The target was the anti-sigma factor antagonist from Streptomyces, shown here as a sequence that may be one domain of it: MVAQVVAQEGGADVVALVGEIDYDSAQVFSDCLLDRLADAAGGEGGPRPCRVVLDLSAMGFMDSYGLSRVLAHERLLRASGGWLRLAAPHGQTRRLLETTGMEDVLPVHPDVPSALAGADRPGPAESL
The starting binder was a nanobody, with each chain numbered sequentially as shown: EVQLVESGGGLVQAGGSLRLSCVASGINLEDRILAWYRQPPGNERDWVATIVGEFIAYADSVKGRFTVSRDNAKNTLYLQMNSLEPEDTATYYCWDYNSDIWGQGTLVTVSS

Predicted complex (target, then binder):
Amino acid sequence: MVAQVVAQEGGADVVALVGEIDYDSAQVFSDCLLDRLADAAGGEGGPRPCRVVLDLSAMGFMDSYGLSRVLAHERLLRASGGWLRLAAPHGQTRRLLETTGMEDVLPVHPDVPSALAGADRPGPAESL
Amino acid sequence: EVQLVESGGGLVQAGGSLRLSCVASGINLEDRILAWYRQPPGNERDWVATIVGEFIAYADSVKGRFTVSRDNAKNTLYLQMNSLEPEDTATYYCWDYNSDIWGQGTLVTVSS
Repeated sequence: MVAQVVAQEGGADVVALVGEIDYDSAQVFSDCLLDRLADAAGGEGGPRPCRVVLDLSAMGFMDSYGLSRVLAHERLLRASGGWLRLAAPHGQTRRLLETTGMEDVLPVHPDVPSALAGADRPGPAESL
Repeated sequence: EVQLVESGGGLVQAGGSLRLSCVASGINLEDRILAWYRQPPGNERDWVATIVGEFIAYADSVKGRFTVSRDNAKNTLYLQMNSLEPEDTATYYCWDYNSDIWGQGTLVTVSS
């Protein structure tokens, strides 16, 4: 799995995810998002909100652990005053988000431009 | 051989409460994506709630009235339904995403 900032637009980072996110690979995703949070906190103009679009167009698979890590980081970015938005899910990943109702709690968009322009979802997932 | 068995459905008046149970065998519920769905008479199945890791998501129509919980010692998923409305009348199913196995369903009828 690869997680890489591929663009910065309108105060947001576009992070491309390539491959699979599961128990063995989720740390790559987490490290990338924590680096984005650190960059937002330590920027030269002072702290700023951390805003990220996850480009899922090359994401082939996401398991239950991977989904829980996406939810955890969405909560973390929102708590920082920023946001996490998902773009271009397909195949297994799109079915996962649809059948588990995650589109009601994660901001999911058909493409990166829509996610960059986008509206927030109705409300975040609740904790146990 | 994953099996899910729902119970706790019945007839209740509007404003009432019911607690549904989904007992699992062949799997450990702790590490799964689990959901409640419901199928109103003559309609398709509608998503109600999902539990994954430490997170729970609810459909807007049930937020604040329904609560999902899991008892790992009993390998059981619960749906606590409060302030029931006639529109909540449906067969309720539990579903394990990981195995794509559904329970048989339990009927909830809410009378006005």
The structures described here, and every change in binding, were computed by models and not measured in the laboratory.

The first variant carried a single mutation, F55L, in CDR2. In the starting design, which served as the first reference, F55 lay against the target's S68, L71, A72, R75 and A125. The variant ranked far lower. The model could not place L55 with confidence, so its new contacts cannot be read. Leucine is also greasy but has no aromatic ring, and the loss of that flat, wide surface is a likely reason.

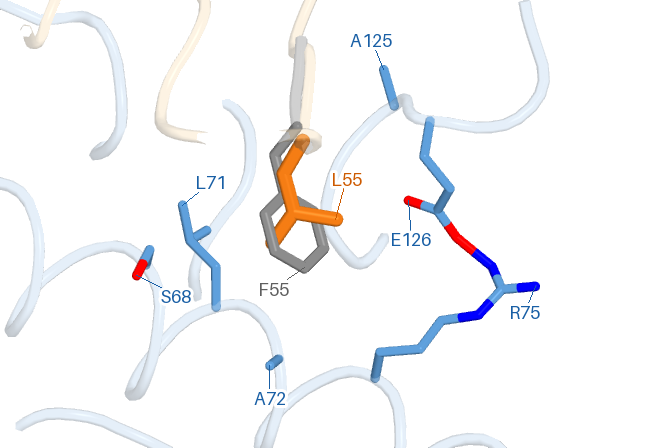
F55L in close-up, with the old side chain in gray, the new one in orange and the target's S68, L71, A72, R75, A125 and E126 in blue. The close-ups each come from a single predicted structure, whose polar contacts are dashed; the discussion ignores those that don't recur across predictions.

Next came a double variant in the same loop, G53A with E54Y. G53 made only slight contact with the target's L128, while E54 formed a salt bridge with the target's R69 and a backbone-to-backbone hydrogen bond with L128. Predicted binding was far weaker. Y54 kept the backbone bond but lost the salt bridge, as an uncharged side chain must, and this probably hurt. A53 grazed S68 and L128, and the neighboring V52 moved its contact from S64 to S68. With two mutations made together, the blame cannot be assigned firmly.

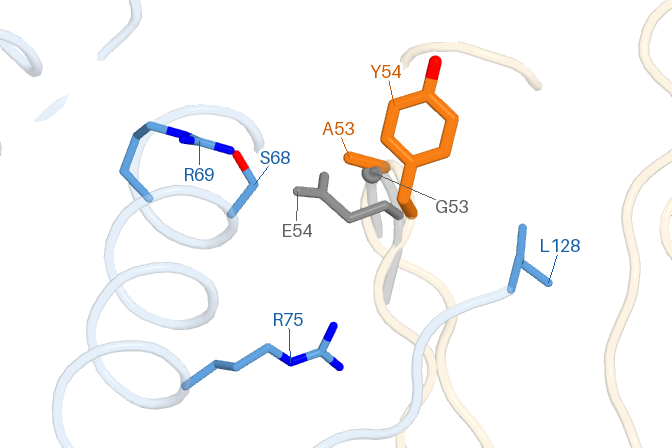
E54Y and G53A beside the target's S68, R69, R75 and L128.

The third variant tested Y97F in CDR3. Y97 hydrogen-bonded to the target's Q92 and rested on L96 and T100. The change removes one hydroxyl group and leaves the ring. The variant was expected to be a far weaker binder, and F97 had no reliable position in the model. Since phenylalanine cannot make the hydrogen bond to Q92, its loss is the likely cause, at least in this version of the binder.

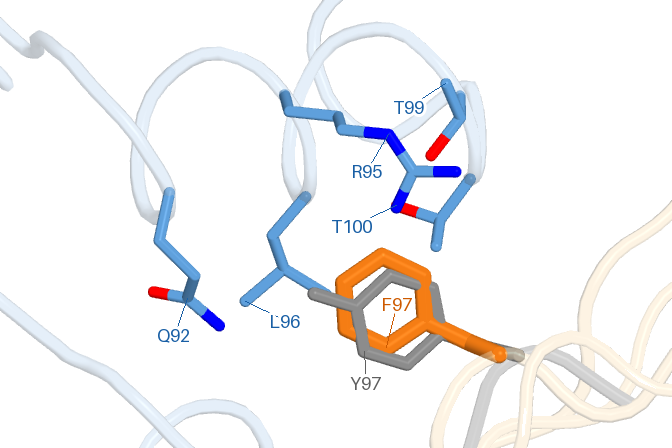
Y97F beside the target's Q92, R95, L96, T99 and T100.

Three aromatic residues were then replaced at once: F55V and Y58D in CDR2, and W95S in CDR3. F55 covered the S68, L71, A72, R75 and A125 patch, Y58 touched the target's E126, and W95 touched T99. This variant ranked far lower, and none of the three new residues was placed confidently. All three mutations gave up a large aromatic surface, which may explain the result, but their separate shares are unknown.

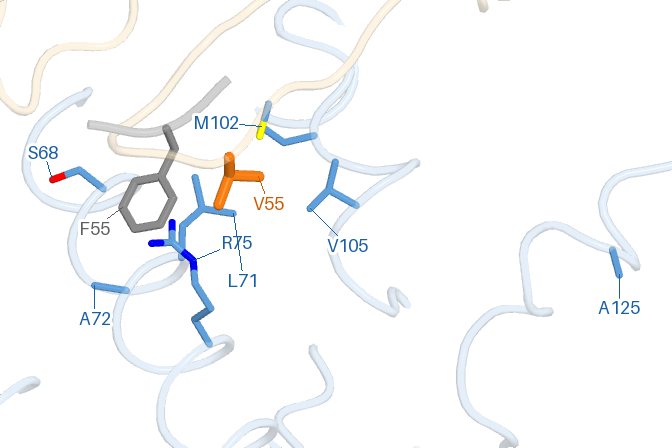
F55V beside the target's S68, L71, A72, R75, M102, V105 and A125.

I56L was tried alone. I56, in CDR2, shared a backbone-to-backbone hydrogen bond with the target's E126, and its side chain rested on L128. The variant ranked higher than the reference. L56 kept the backbone bond and now touched E126, S127 and L128. Leucine is as greasy as isoleucine but branches differently, which may have allowed the broader contact. I56L was carried forward, and this variant became the reference.

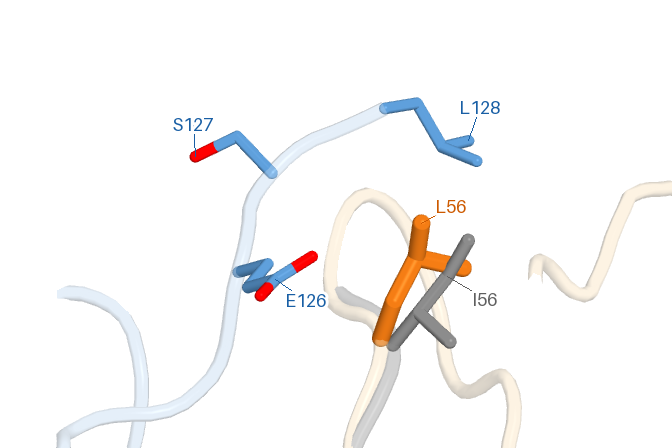
I56L beside the target's E126, S127 and L128.

On that background, D31Q in CDR1 was combined with Y97F. D31 made a hydrogen bond to the target's S64 through its backbone, and Y97 had the same contacts as before. Predicted binding was far weaker. Q31 kept the backbone bond, whereas F97 touched only L96, without the hydrogen bond to Q92 or the contact with T100. Those losses are the likelier cause, in line with the earlier result for Y97F alone.

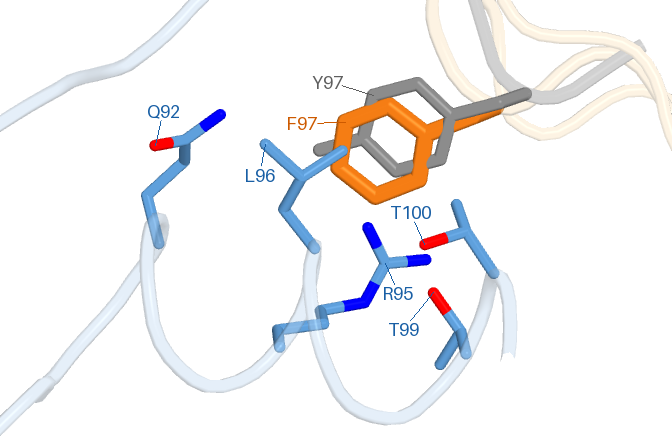
Y97F, from the variant that also carried D31Q, beside the target's Q92, R95, L96, T99 and T100.

The following variant repeated D31Q and Y97F and added G53Y. G53 had only grazed the target's L128. This triple variant was expected to be a stronger binder than the reference. Y53 lay against the target's S64, Y65 and S68, while F97 now touched R95, L96 and T100. Q31 again kept its backbone bond to S64. One possible drawback was that D60 came close to the target's D104, which has the same negative charge. Because G53Y was the only difference from the previous variant, the comparison isolates its benefit in this setting: a large side chain filled space that glycine had left empty. All three mutations joined L56 in the new reference.

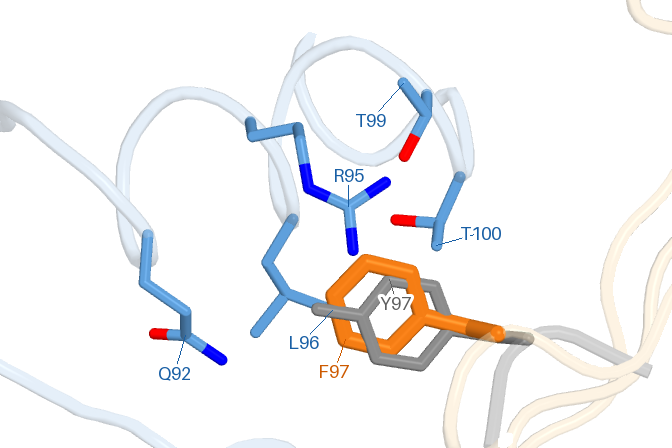
Y97F, from the variant that also carried D31Q and G53Y, beside the target's Q92, R95, L96, T99 and T100.

A57T changed a small CDR2 residue that rested on the target's V105. The variant ranked level with the reference, which therefore stayed as it was. T57 touched M102 instead of V105. Elsewhere, I33 gained contact with L96 and W47 lost contact with D104. Threonine is only modestly larger than alanine, so the site could probably take it without much disturbance.

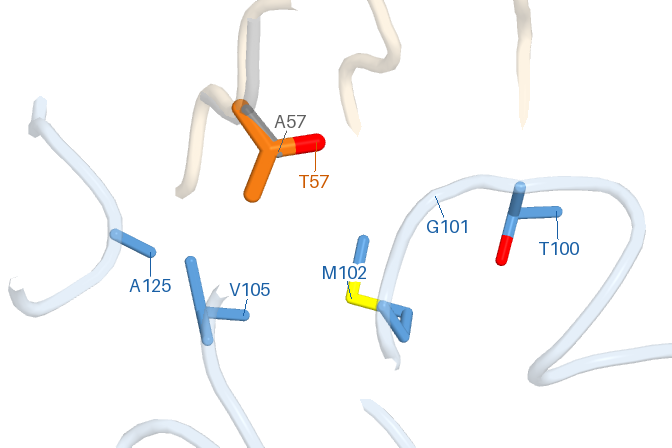
A57T beside the target's T100, G101, M102, V105 and A125.

I33H altered CDR1, where I33 lay against the target's S64 and T100. The variant ranked far lower, and the model gave no trustworthy position for H33. Histidine is much more polar than isoleucine, which probably suits this buried spot poorly.

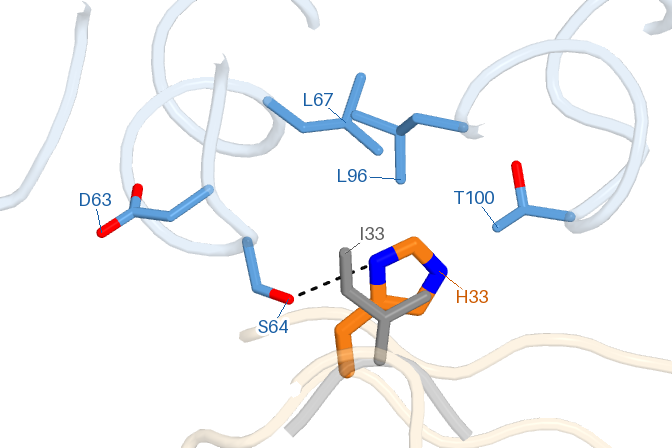
I33H beside the target's D63, S64, L67, L96 and T100.

Position 57 was tested again with A57Y, which replaced the small alanine on V105 with a large aromatic residue. Predicted binding was far weaker, and Y57 could not be placed reliably. Since threonine had been tolerated here, size is the likely problem.

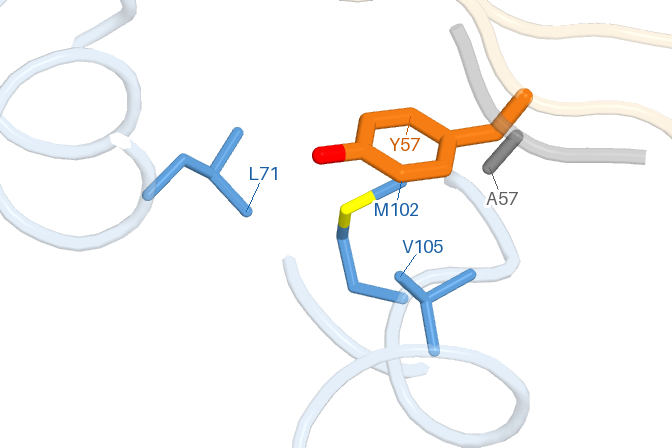
A57Y beside the target's L71, M102 and V105.

Another CDR2 variant combined Y53R, E54D and Y58F. In the reference, Y53 touched the target's S64, Y65 and S68, E54 held its salt bridge to R69 and backbone bond to L128, and Y58 lay on E126. The variant was expected to be a far weaker binder. R53 hydrogen-bonded to S64 and still touched Y65 and S68, and F58 stayed on E126. I33 gained contact with L96, and D60 no longer sat close to D104. D54 kept the backbone bond but not the salt bridge. Aspartate has the same charge as glutamate on a shorter side chain, so reach may be the reason, though the three mutations were not separated.

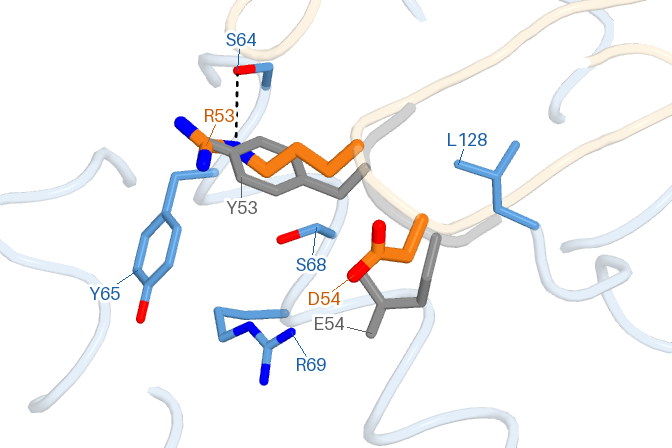
Y53R and E54D beside the target's S64, Y65, S68, R69 and L128.

A57T returned, this time with N98K in CDR3. A57 rested on V105, and N98 only brushed the target's S64. The variant ranked about the same as the reference, and neither mutation was kept. T57 touched M102, V105 and A125, while K98 had no lasting contact with the target. I33 gained L67 and L96, but W47 lost D104 and F97 lost T100. N98 had offered little contact to lose, which may be why the change mattered so little.

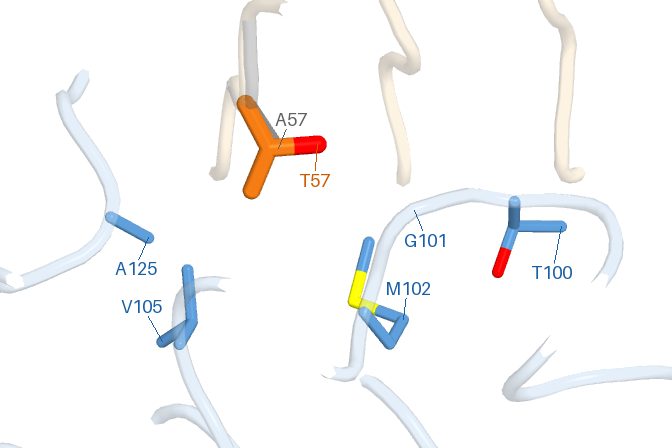
A57T, from the variant that also carried N98K, beside the target's T100, G101, M102, V105 and A125.

I33H was also tried alongside T50S and E54V. I33 touched S64 and T100. T50 hydrogen-bonded to the backbone of T100 and lay against T100 and M102, and E54 supplied the salt bridge to R69 and the backbone bond to L128. The variant ranked far lower, with no dependable placement for any of the three new residues. I33H had already failed alone, and valine has no charge with which to pair with R69. The effect of T50S remains hidden.

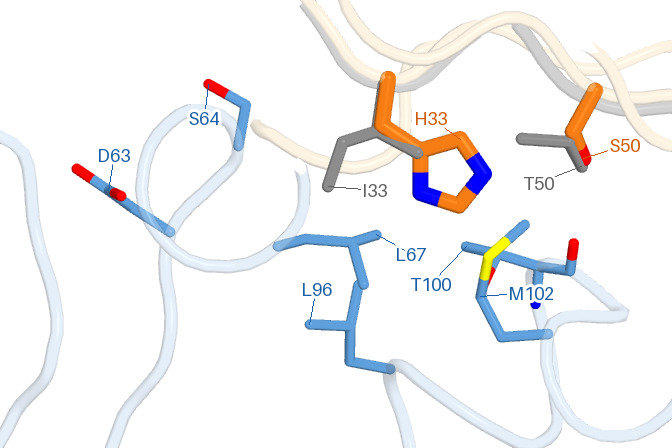
I33H and T50S, laid onto the earlier design's pose, beside the target's D63, S64, L67, L96, T100 and M102.

A further triple variant joined I33E, I51M and W95S. I33 had its usual contacts with S64 and T100, I51 rested on the target's L128, and W95 on T99. Predicted binding was far weaker, and the model was unsure where all three new residues sat. Placing a charged side chain where a greasy one had been is a plausible cause, but the other two changes may have contributed.

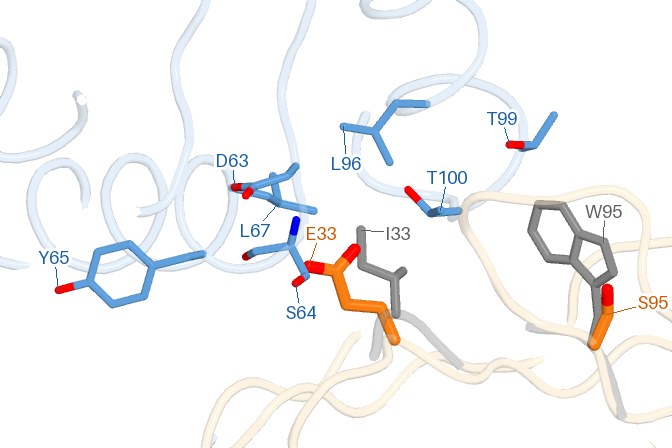
I33E and W95S, laid onto the earlier design's pose, beside the target's D63, S64, Y65, L67, L96, T99 and T100.

I33F was paired with V52I, so both sites stayed greasy but became larger. I33 touched S64 and T100, and V52 touched S64 and L67. This variant too was expected to be a far weaker binder, with neither new residue placed confidently. Polarity cannot be the explanation here. Excess bulk is more likely, though it could have come from either mutation.

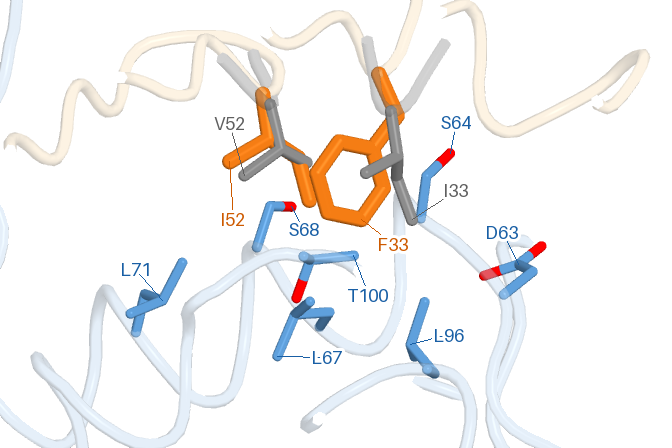
I33F and V52I beside the target's D63, S64, L67, S68, L71, L96 and T100.

L29I and R32A changed two CDR1 residues at the margin of the interface. L29 had no lasting contact with the target, and R32 only skimmed S64. The variant ranked higher than the reference. I29 still made no steady contact, A32 still only skimmed S64, and W47 lost D104 while F97 lost T100. The contacts do not explain the gain, nor do they show which mutation produced it. Both were carried into the new reference.

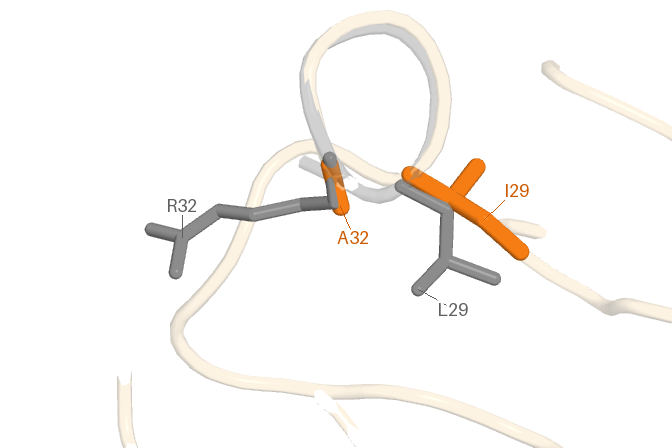
R32A and L29I, with no target residue close enough to be drawn.

I33S then replaced the isoleucine, which in this reference touched S64, L96 and T100. The variant ranked far lower, even though S33 formed hydrogen bonds to S64 through both its backbone and its side chain. V52 gained S68 and M102, A57 gained M102, and D60 moved away from D104, but Q31 lost its backbone bond to S64. The new polar bonds apparently did not make up for the lost greasy surface.

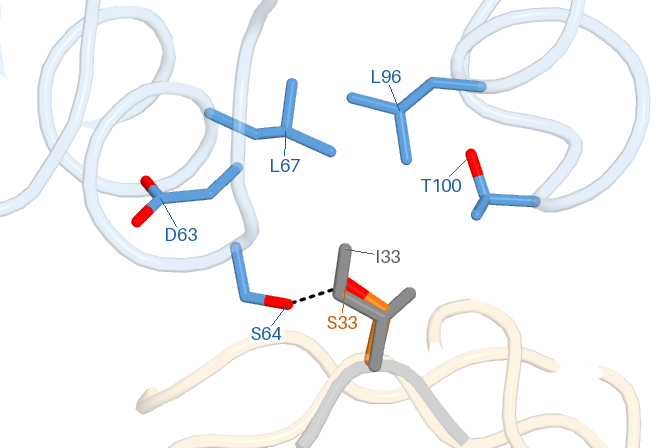
I33S beside the target's D63, S64, L67, L96 and T100.

Another variant brought together F55I, Y58S and F97Y. F55 covered S68, L71, A72, R75 and A125, Y58 touched E126, and F97 touched R95 and L96. Predicted binding was far weaker. I55 reached only L71 and A72, and S58 barely met V105. Y97 regained the hydrogen bond to Q92, along with contacts to L96 and T100. W47 regained D104, A57 gained M102, L56 lost S127, and D60 moved away from D104. The shrunken contact at position 55 is a likely cause, since F55L had failed alone, but Y58S may have added to it.

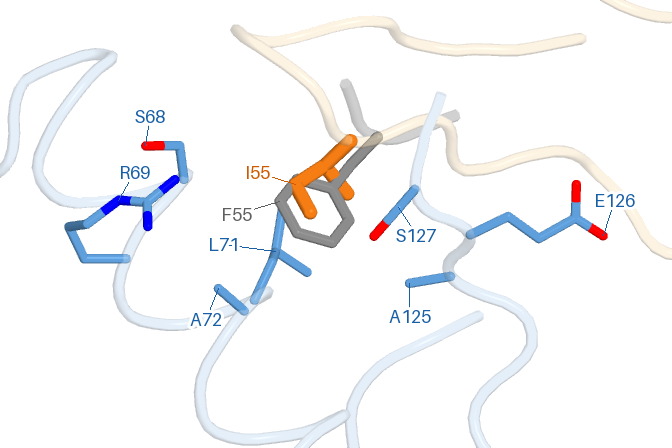
F55I beside the target's S68, R69, L71, A72, A125, E126 and S127.

The best design overall was therefore the variant with L29I and R32A added to D31Q, G53Y, I56L and Y97F, and it ranked far higher than the starting nanobody: EVQLVESGGGLVQAGGSLRLSCVASGINIEQAILAWYRQPPGNERDWVATIVYEFLAYADSVKGRFTVSRDNAKNTLYLQMNSLEPEDTATYYCWDFNSDIWGQGTLVTVSS

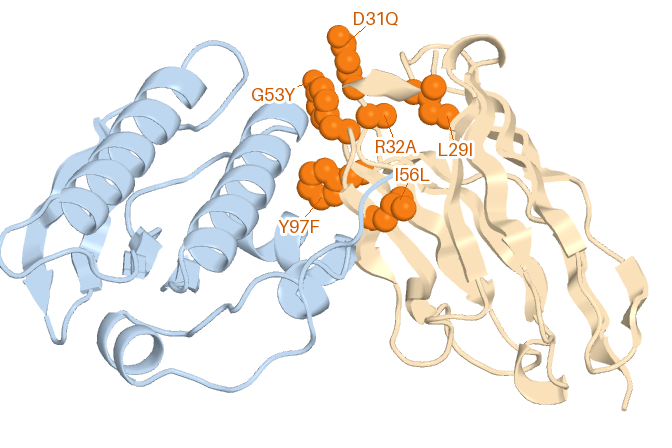
The whole final complex, with the target in pale blue, the binder in pale orange and the side chains that differ from the start as orange spheres.

The predictions favor a binder that covers this target's helical surface mainly with CDR2. Position 55 calls for phenylalanine over S68, L71, A72, R75 and A125. Leucine failed there alone, and valine and isoleucine failed in combinations. Position 54 appears to need glutamate to pair with R69. Tyrosine, aspartate and valine all lost out, though always alongside other mutations. Leucine is preferred to isoleucine at 56, and tyrosine at 53 fills space beside S64, Y65 and S68.

Position 33 favors isoleucine. Histidine and serine each failed alone, which argues against polar groups, while glutamate and phenylalanine failed only in company. Position 57 should stay small, since alanine and threonine ranked alike but tyrosine did not. Position 97 depends on its surroundings: phenylalanine did poorly beside G53 but was accepted with Y53, so a residue rejected once may deserve another test after its neighbors change.

W95, T50, I51, V52 and Y58 are best left alone for now, because their replacements were tested only in groups. The gain from L29I and R32A is worth keeping, but it offers no contact rule to copy. Above all, the predictions advise against trimming the aromatic surface at 55, burying polar groups at 33 or crowding position 57. Whether any of these designs truly binds remains unknown.